# Residue replacements in an antibody Fv directed at a Spo0E family protein

The target is an aspartyl-phosphate phosphatase Spo0E family protein from Rossellomorea, or possibly one domain of it. The site is mostly helical and combines hydrophobic side chains with polar and acidic ones. All structures and outcomes described here are computed, and none has been checked by experiment.

Target sequence: MITTRDTASEKVILHKISIKQKTMLRIGARYGLNDYRTVRISQELDKLITKYQELNIIKSAECPQR

Starting heavy and light variable domains: VH: QVQLQQSGAELVRPGASVTLSCKASGYTFTNGQMHWVKQTPVHGLEWIGTILPKYGKSAYNQKFKGKAILTAGKSSSTAYMELRSLTSEDSAVYYCTGRRLLVPYWGQGTLVTVSA VL: DVVMTQTPLSLPVSLGDQASISCRSSQSLLIDNVFLFLHWYLQKPGQSPNLLIYKDDSSFSGVPDRFSGSGSGTDFTLKISRVEAEDLGVYFCSQTLHPPYTFGGGTKLEIK

Modelled complex:
């Protein structure tokens, strides 16, 4: 079963992903992909994407289509 | 550095089952997701499903429900896929794949050949 | 399920040519301008697929800048400005927004 809280969390996470993506592109363009600032932002963005996808996967596993 | 090491090629008969493994190193296995992908010339790349080792939960492409069972050994950092009731249509290369630092990484693939 | 339709199936080229590969999704992949849910992979013979670029940012992936992606919503394009021998292989698009995650059927980039 998918709760209203889980759906709201997905929207909040997507918004955070959008903001972090913009920051990563700006920092990456300025300092390069190997710069510690770009790597740190990439790590943060990776965690957000992982959380978003885990919520979708957990939702699929807990409320499977029959 | 991230590595996904898959088990070796399998030659199996129709009706049998086989279990493929994917050993992960270079990252925290329980914090990630592990996906399995089938590749054939006819159908290309197909996502089979995903195991979340942290939760012990799996989600499947509906096409592969009943065919594939995904499990994980947390202490061994190894994902497993059992393919059941094999037919010639199950002959394929099977990949495990995950992501770290926004970059996907893939195992080397495991060839499964189902032959009478 | 989101169907990813790639064209062409085969793309014969001469080295140095420009190449263009199309990918169309059956559902929109545009959410809040996030591009990280649309991937382009290159698979060379005998190898696993390797990430080439996300939707439209080749600088993030560290690949040569002769590769560029574009598109929005349901229509996406990968362009190679000057094809080199190392670029030959099968190209796949893929979406990771809506489970089940899906791939395009592939485009084989090959020498005429």
């Amino acid at each position: 079963m998918i709760t209203t809280r889980d759906t709201a969390s997905e929207k909040v996470i997507l918004h955070k992903i959008s903001i972090k993506q913009k920051t990563m592109l700006r920092i990456g363009a300025r300092y390069g992909l190997n710069d510690y600032r770009t790597v740190r932002i990439s790590q943060e963005l990776d965690k957000l994407i992982t959380k978003y996808q885990e919520l979708n996967i957990i939702k699929s596993a807990e409320c499977p289509q029959r | 550095q991230v590595q996904l090491q898959q088990s070796g090629a399998e030659l199996v008969r129709p009706g049998a089952s086989v279990t493929l493994s994917c050993k992960a190193s270079g990252y925290t296995f329980t914090n990630g997701q592990m996906h399995w992908v089938k590749q054939t010339p006819v159908h290309g790349l197909e996502w089979i499903g995903t195991i979340l080792p942290k939760y012990g939960k799996s989600a499947y492409n509906q096409k592969f429900k009943g065919k594939a069972i995904l499990t994980a050994g947390k202490s061994s950092s190894t994902a497993y896929m059992e393919l059941r009731s094999l037919t010639s249509e199950d002959s394929a290369v099977y990949y495990c794949t995950g992501r770290r630092l926004l970059v996907p990484y893939w195992g080397q693939g495991t060839l499964v050949t189902v032959s009478a | 399920d989101v169907v990813m339709t790639q064209t062409p199936l085969s793309l014969p080229v001469s080295l140095g040519d420009q190449a263009s590969i199309s990918c169309r999704s059956s559902q929109s992949l545009l959410i809040d301008n996030v591009f990280l849910f649309l991937h382009w992979y290159l698979q060379k013979p005998g190898q696993s697929p390797n990430l080439l670029i996300y939707k439209d940012d080749s600088s993030f992936s560290g690949v040569p800048d002769r590769f560029s992606g574009s598109g929005s919503g349901t229509d996406f394009t990968l362009k190679i400005s000057r094809v080199e021998a190392e670029d030959l292989g099968v190209y796949f698009c893929s979406q990771t927004l809506h489970p089940p995650y899906t791939f395009g059927g592939g485009t084989k980039l090959e020498i005429k």

Numbering is sequential along each chain. Antibody residues are marked heavy or light, and unmarked residues belong to the target. Each trial modifies the best design so far and is compared with it.

Trial 1. Tyrosine in place of heavy Leu101, with threonine in place of light Ser59, leaves the score essentially unchanged and is not kept. The tyrosine repeats the leucine's packing on Gln43 and backbone hydrogen bond to Asp46. The threonine's closer contact with Leu33 brings no evident benefit.

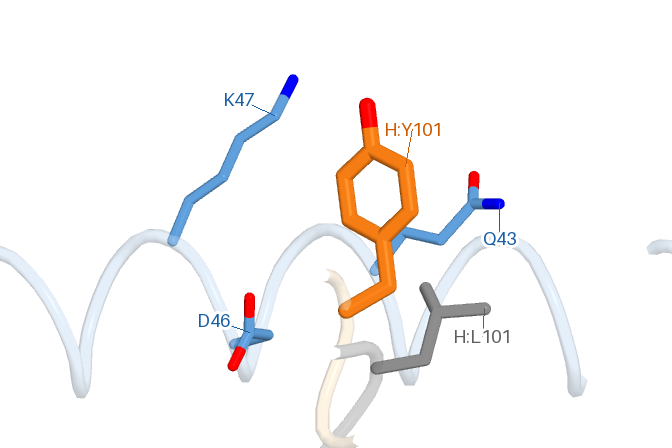
Tyrosine in place of heavy Leu101 near Gln43, Asp46 and Lys47, with the old side chain gray, the new one orange and target residues blue. In every panel, a dashed line is a polar contact in that particular model; the text goes by what most predictions agree on, which may be fewer bonds.

Trial 2. Isoleucine in place of heavy Leu52, alanine in place of heavy Leu102 and threonine in place of light Asp57 score about level, so the starting design stands. The isoleucine trades Ile57 for Glu54, and the threonine only grazes the target. The alanine loses Ser42 and Leu45 but retains the backbone bond to Asp46, which may matter more than side-chain bulk.

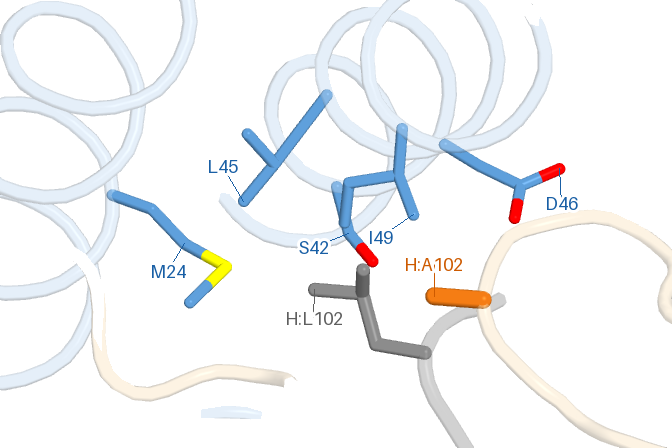
Alanine in place of heavy Leu102, with Met24, Ser42, Leu45, Asp46 and Ile49.

Trial 3. Phenylalanine in place of heavy Leu101, asparagine in place of light Leu36 and leucine in place of light Pro99 are superior by the score, and all are carried forward. The phenylalanine preserves the old contacts, while the asparagine keeps Ile49 but loses Leu45. The new leucine reaches beyond Asn56 to hydrophobic Ile57, a plausible gain, although no replacement is tested alone.

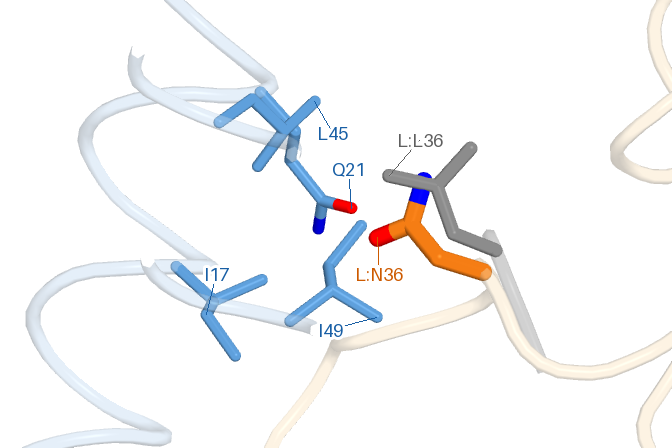
Asparagine in place of light Leu36, with Ile17, Gln21, Leu45 and Ile49.

Trial 4. With leucine in place of heavy Gln33, isoleucine in place of heavy Leu52 and leucine in place of light Asp32, the design is superior by the score, and all are retained. Heavy Leu33 gives up a hydrogen bond to the Thr50 backbone and lies against Gln53 and Glu54, while heavy Ile52 keeps its predecessor's partners. Light Leu32 offers Leu14 a nonpolar neighbor, also reaches His15 and forms a backbone bond to Ser18. Heavy Lys54 gains a salt bridge to Glu54, so both packing and charge pairing may contribute.

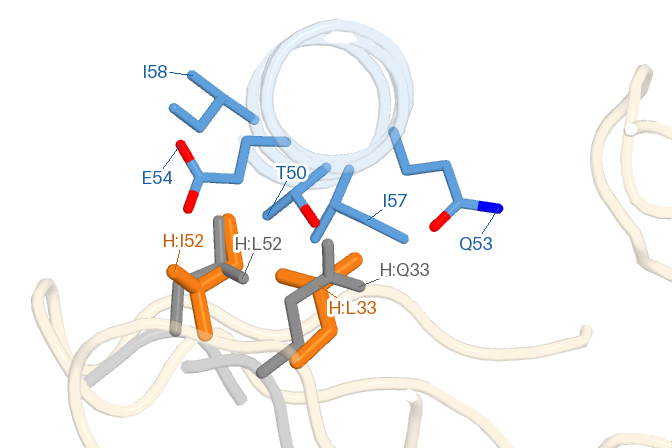
Isoleucine in place of heavy Leu52 and leucine in place of heavy Gln33, with Thr50, Gln53, Glu54, Ile57 and Ile58.

Trial 5. Valine in place of heavy Phe101 and isoleucine in place of light Phe35 are inferior by the score and are dropped. The valine holds Asp46 through its backbone but misses Gln43. The isoleucine contacts Ile17 instead of Gln21, losing a backbone hydrogen bond. The salt bridge of heavy Lys54 also disappears, so the cost cannot be assigned to one position.

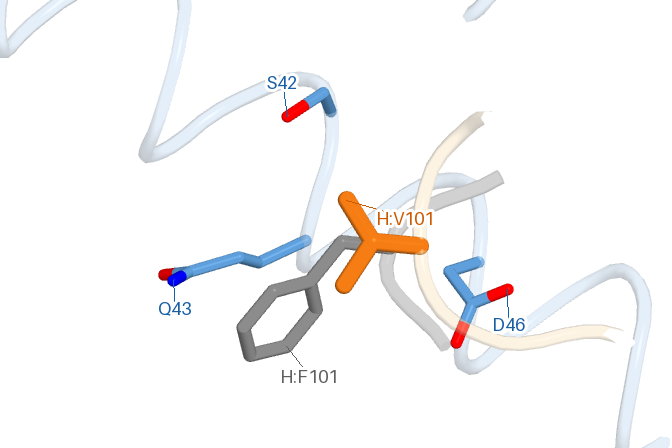
Valine in place of heavy Phe101, with Ser42, Gln43 and Asp46.

Trial 6. Valine in place of heavy Thr50 and aspartate in place of heavy Leu102 give a far inferior score and are discarded. No reliable binding arrangement is predicted. The threonine originally meets Ile57, and the leucine sits among Met24, Ser42, Leu45 and Asp46. A carboxylate beside these hydrophobic residues and the acidic Asp46 is the likelier problem.

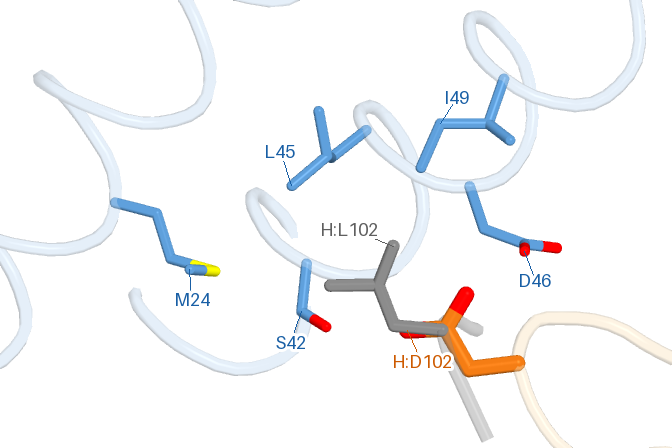
Aspartate in place of heavy Leu102, with Met24, Ser42, Leu45, Asp46 and Ile49.

Trial 7. Asparagine in place of heavy Arg99, proline in place of light Phe60 and histidine in place of light Leu99 are far inferior by the score and are not kept. The placement on the target is again uncertain. The short, neutral asparagine cannot reproduce the arginine's salt bridge to Asp46 and is unlikely to span Thr50 and Gln53. The light replacements also remove side chains that cover Met24 and Ile57, respectively.

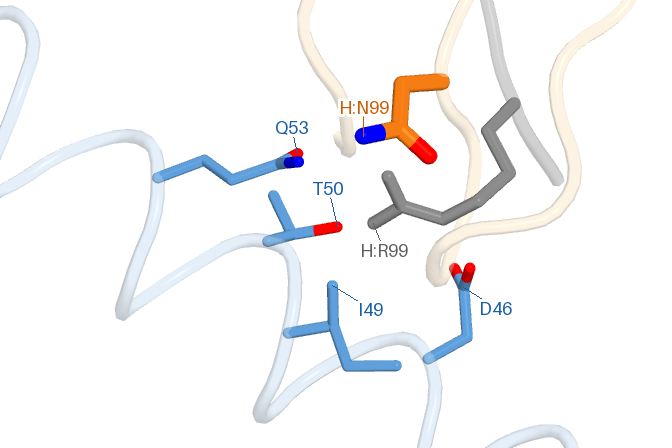
Asparagine in place of heavy Arg99, overlaid on the earlier design's pose, with Asp46, Ile49, Thr50 and Gln53.

Trial 8. A design with isoleucine in place of heavy Thr50, tryptophan in place of light Phe60 and isoleucine in place of light Thr96 is far inferior by the score and is set aside. The isoleucines leave their local contacts as they were, and the tryptophan keeps Met24 and Leu33 but loses Ser42. Heavy Ile52 and heavy Tyr55 both lose Ile58. The larger side chains may disturb the fit, but the contacts only partly explain so large a decline.

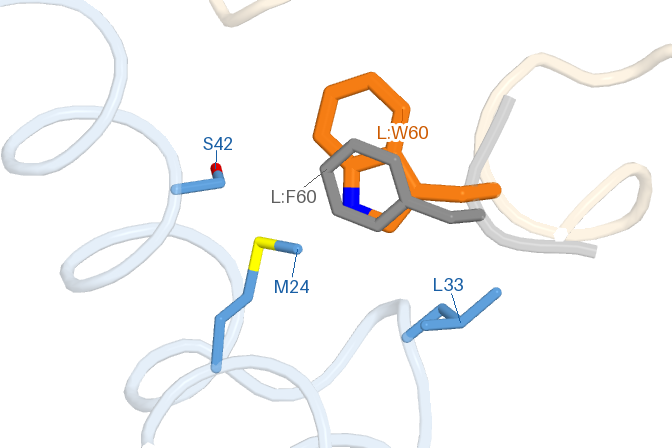
Tryptophan in place of light Phe60, with Met24, Leu33 and Ser42.

Trial 9. Leucine in place of light Phe35 and methionine in place of light Phe37 prove inferior by the score, and the phenylalanines stay. The leucine only brushes Ile17 and Gln21, without the backbone bond. The methionine loses Leu14 and Tyr52 and scarcely reaches Ile49. Neighboring bonds to Ser18 and Gln21 also vanish, suggesting that the rings help seat light CDR1.

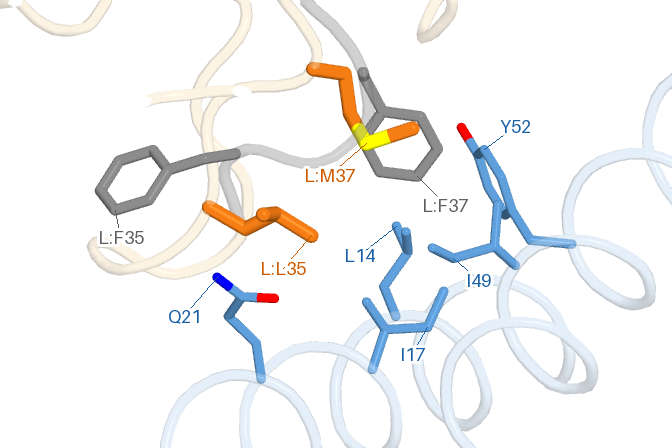
Methionine in place of light Phe37 and leucine in place of light Phe35, with Leu14, Ile17, Gln21, Ile49 and Tyr52.

Trial 10. For arginine in place of heavy Leu33, methionine in place of heavy Leu102 and isoleucine in place of light Asn36, the score is far inferior, and none is kept. The arginine hydrogen-bonds to Gln53, the methionine trades Met24 and Ser42 for Ile49, and the isoleucine adds Gln21. However, heavy Arg99 loses its bond to Gln53 and heavy Lys54 its salt bridge. The new arginine may be competing with these established positive groups.

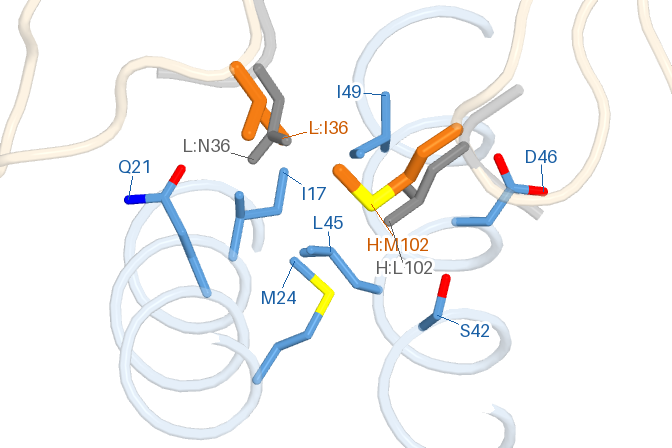
Methionine in place of heavy Leu102 and isoleucine in place of light Asn36, with Gln21, Met24, Ser42, Leu45, Asp46 and Ile49.

Trial 11. Serine in place of heavy Lys54 and lysine in place of light Phe35 are inferior by the score and are dropped. The serine makes no lasting contact, leaving Glu54 without its salt bridge. The new lysine keeps the backbone bond to Gln21 but not the ring's packing. Either loss could account for the result.

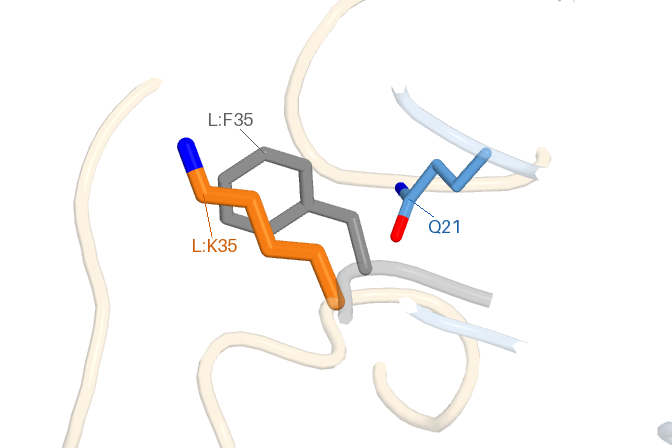
Lysine in place of light Phe35, with Gln21.

Trial 12. Tryptophan in place of heavy Ala59, tyrosine in place of light Val34 and histidine in place of light Phe60 yield an inferior score and are not adopted. The tryptophan extends the alanine's Ile57 contact to Ser60 and Ala61. The tyrosine, however, leaves Ile17 and Ser18, the histidine retains only a slight contact with Leu33, and heavy Lys57 loses its salt bridge to Glu62. These losses apparently outweigh the added surface.

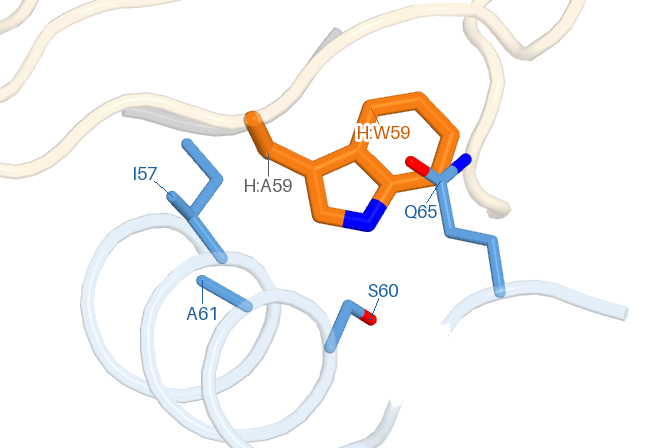
Tryptophan in place of heavy Ala59, with Ile57, Ser60, Ala61 and Gln65.

Trial 13. With isoleucine in place of light Leu32 and arginine in place of light Leu99, the design is inferior by the score, and both leucines remain. The isoleucine rests against Ser18 but loses Leu14, His15 and the backbone bond. The arginine forms hydrogen bonds to Asn56 and Ser60 while giving up Ile57. Such polar bonds compete with water and may not repay the lost hydrophobic contact.

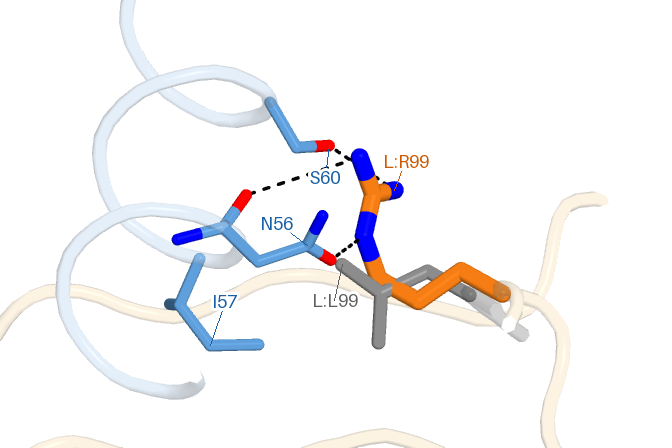
Arginine in place of light Leu99, with Asn56, Ile57 and Ser60.

Trial 14. Valine in place of heavy Phe101 and arginine in place of light Ser59 are inferior by the score and are discarded. The valine leaves Gln43, and its backbone bonds to Thr50 rather than Asp46. The arginine loses the serine's contact with Leu33. Heavy Arg99 loses Ile49 and its bond to Thr50, and heavy Arg100 approaches the like-charged Lys47, suggesting an unfavorable displacement of heavy CDR3.

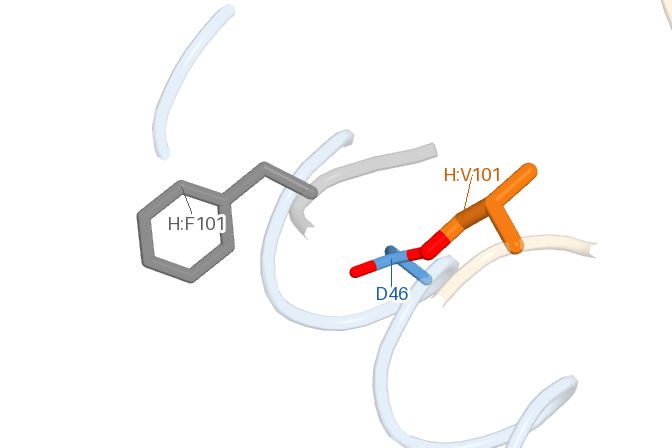
Valine in place of heavy Phe101 near Asp46, with the old binder overlaid on the new pose.

Trial 15. Serine in place of heavy Tyr55, leucine in place of light Phe37 and arginine in place of light Ser59 also give an inferior score and are dropped. The serine loses Ile58, the leucine exchanges Leu14 and Tyr52 for Ile49, and the arginine again finds no stable partner. The antibody shifts, breaking the salt bridges to Asp46 and Glu54. The two aromatic rings may help hold its orientation.

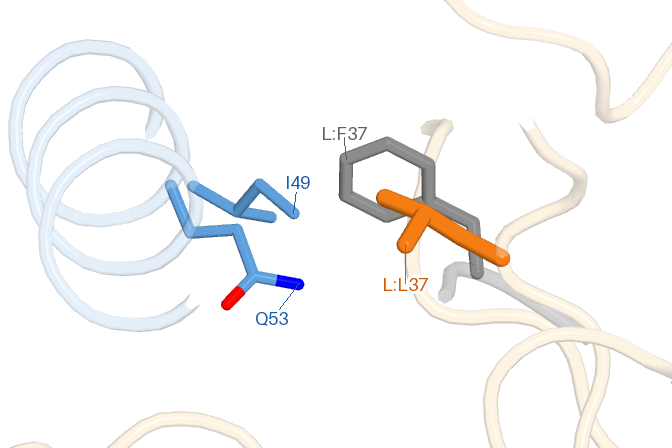
Leucine in place of light Phe37 near Ile49 and Gln53, with the old binder overlaid on the new pose.

Trial 16. Valine in place of heavy Phe101 and tyrosine in place of heavy Pro104 are superior by the score, and both are carried forward. The valine keeps Gln43 and the backbone bond to Asp46 and adds Ser42. The tyrosine's long polar side chain hydrogen-bonds to Gln53, whereas the proline has no persistent contact. Since the same valine appears in the inferior trials 5 and 14, its effect seems to depend on its companions, and the tyrosine is a plausible but unproven source of the gain.

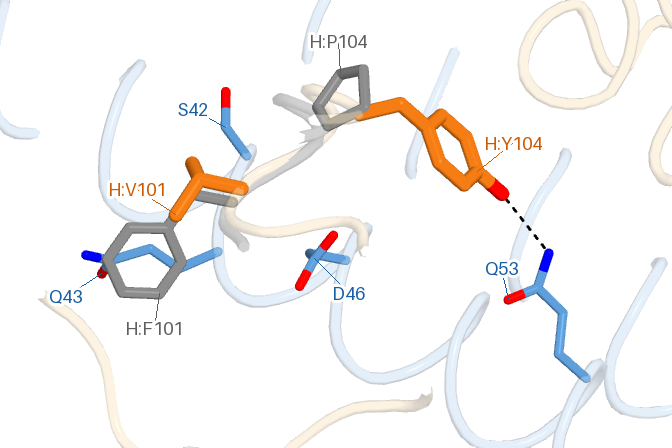
Valine in place of heavy Phe101 and tyrosine in place of heavy Pro104, with Ser42, Gln43, Asp46 and Gln53.

Trial 17. Alanine in place of heavy Ser58 and leucine in place of light Ile31 are inferior by the score and are not kept. The alanine, like the serine, only skims Ile57 and Ala61. The leucine gains Leu14, while heavy Leu33 loses Thr50 and light Lys55 loses Leu33. These small changes do not clearly explain the outcome.

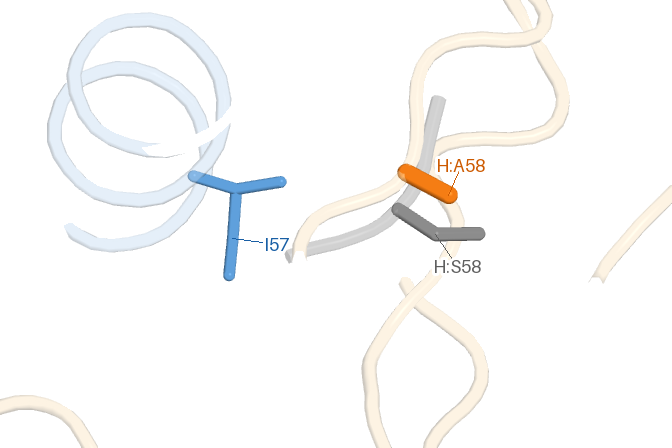
Alanine in place of heavy Ser58, with Ile57.

Trial 18. Glycine in place of heavy Arg100, leucine in place of light Ile31 and threonine in place of light Val34 are far inferior by the score and are discarded. The leucine gains Leu14 and Tyr52, but the more polar threonine loses Ile17. The antibody shifts, and heavy Val101 loses its backbone bond to Asp46. The arginine has little direct contact to lose, so the glycine may act by loosening heavy CDR3.

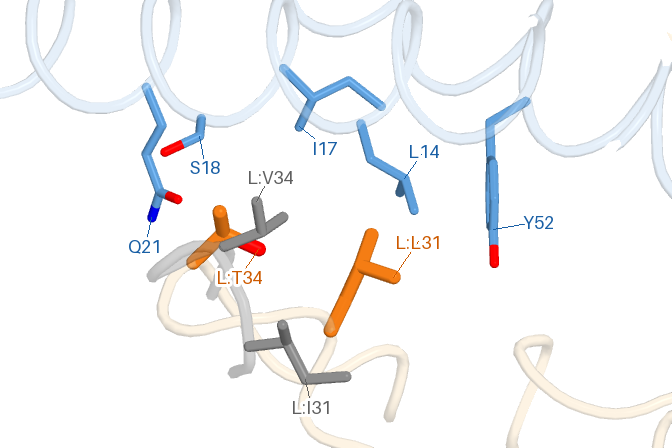
Threonine in place of light Val34 and leucine in place of light Ile31, with Leu14, Ile17, Ser18, Gln21 and Tyr52.

The best design overall comes from trial 16. It is far superior to the start by the score, and its interface is predicted with confidence. The retained replacements are heavy Leu33, Ile52, Val101 and Tyr104, and light Leu32, Asn36 and Leu99.

Final sequences: VH: QVQLQQSGAELVRPGASVTLSCKASGYTFTNGLMHWVKQTPVHGLEWIGTIIPKYGKSAYNQKFKGKAILTAGKSSSTAYMELRSLTSEDSAVYYCTGRRVLVYYWGQGTLVTVSA VL: DVVMTQTPLSLPVSLGDQASISCRSSQSLLILNVFNFLHWYLQKPGQSPNLLIYKDDSSFSGVPDRFSGSGSGTDFTLKISRVEAEDLGVYFCSQTLHLPYTFGGGTKLEIK

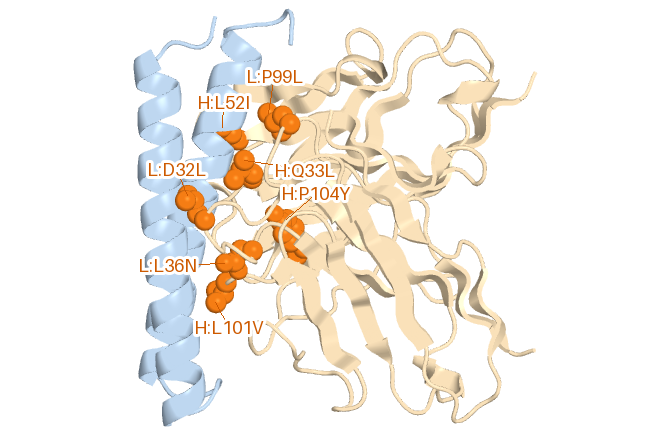
The final complex, with the target pale blue, the binder pale orange and side chains that differ from the start shown as orange spheres.

The predictions favor a polar center flanked by hydrophobic packing, although every trial combines replacements and individual roles remain inferred. At the center, heavy Arg99 pairs with Asp46 and hydrogen-bonds to Thr50 and Gln53, and heavy Tyr104 adds a bond to Gln53. The backbone at heavy positions 101 and 102 also holds Asp46. Position 101 accommodates several side-chain sizes, while position 102 appears suited to leucine and tolerant of alanine.

On one flank, the favored designs cover Ile57 and Ile58 with heavy Ile52, heavy Tyr55 and light Leu99, and meet Glu54 with heavy Leu33 and the positive heavy Lys54. On the other, light CDR1 forms backbone bonds to Ser18 and Gln21. It presents aliphatic light Leu32 and light Val34 to Leu14 and Ile17, and aromatic light Phe35 and light Phe37 to Gln21 and Tyr52.

The predictions disfavor designs that place an acid beside Asp46, remove the salt-bridging residues, replace the light CDR1 phenylalanines or put glycine at heavy position 100. They also give no support to extra arginines or tryptophans whose new contacts come with the loss of established ones.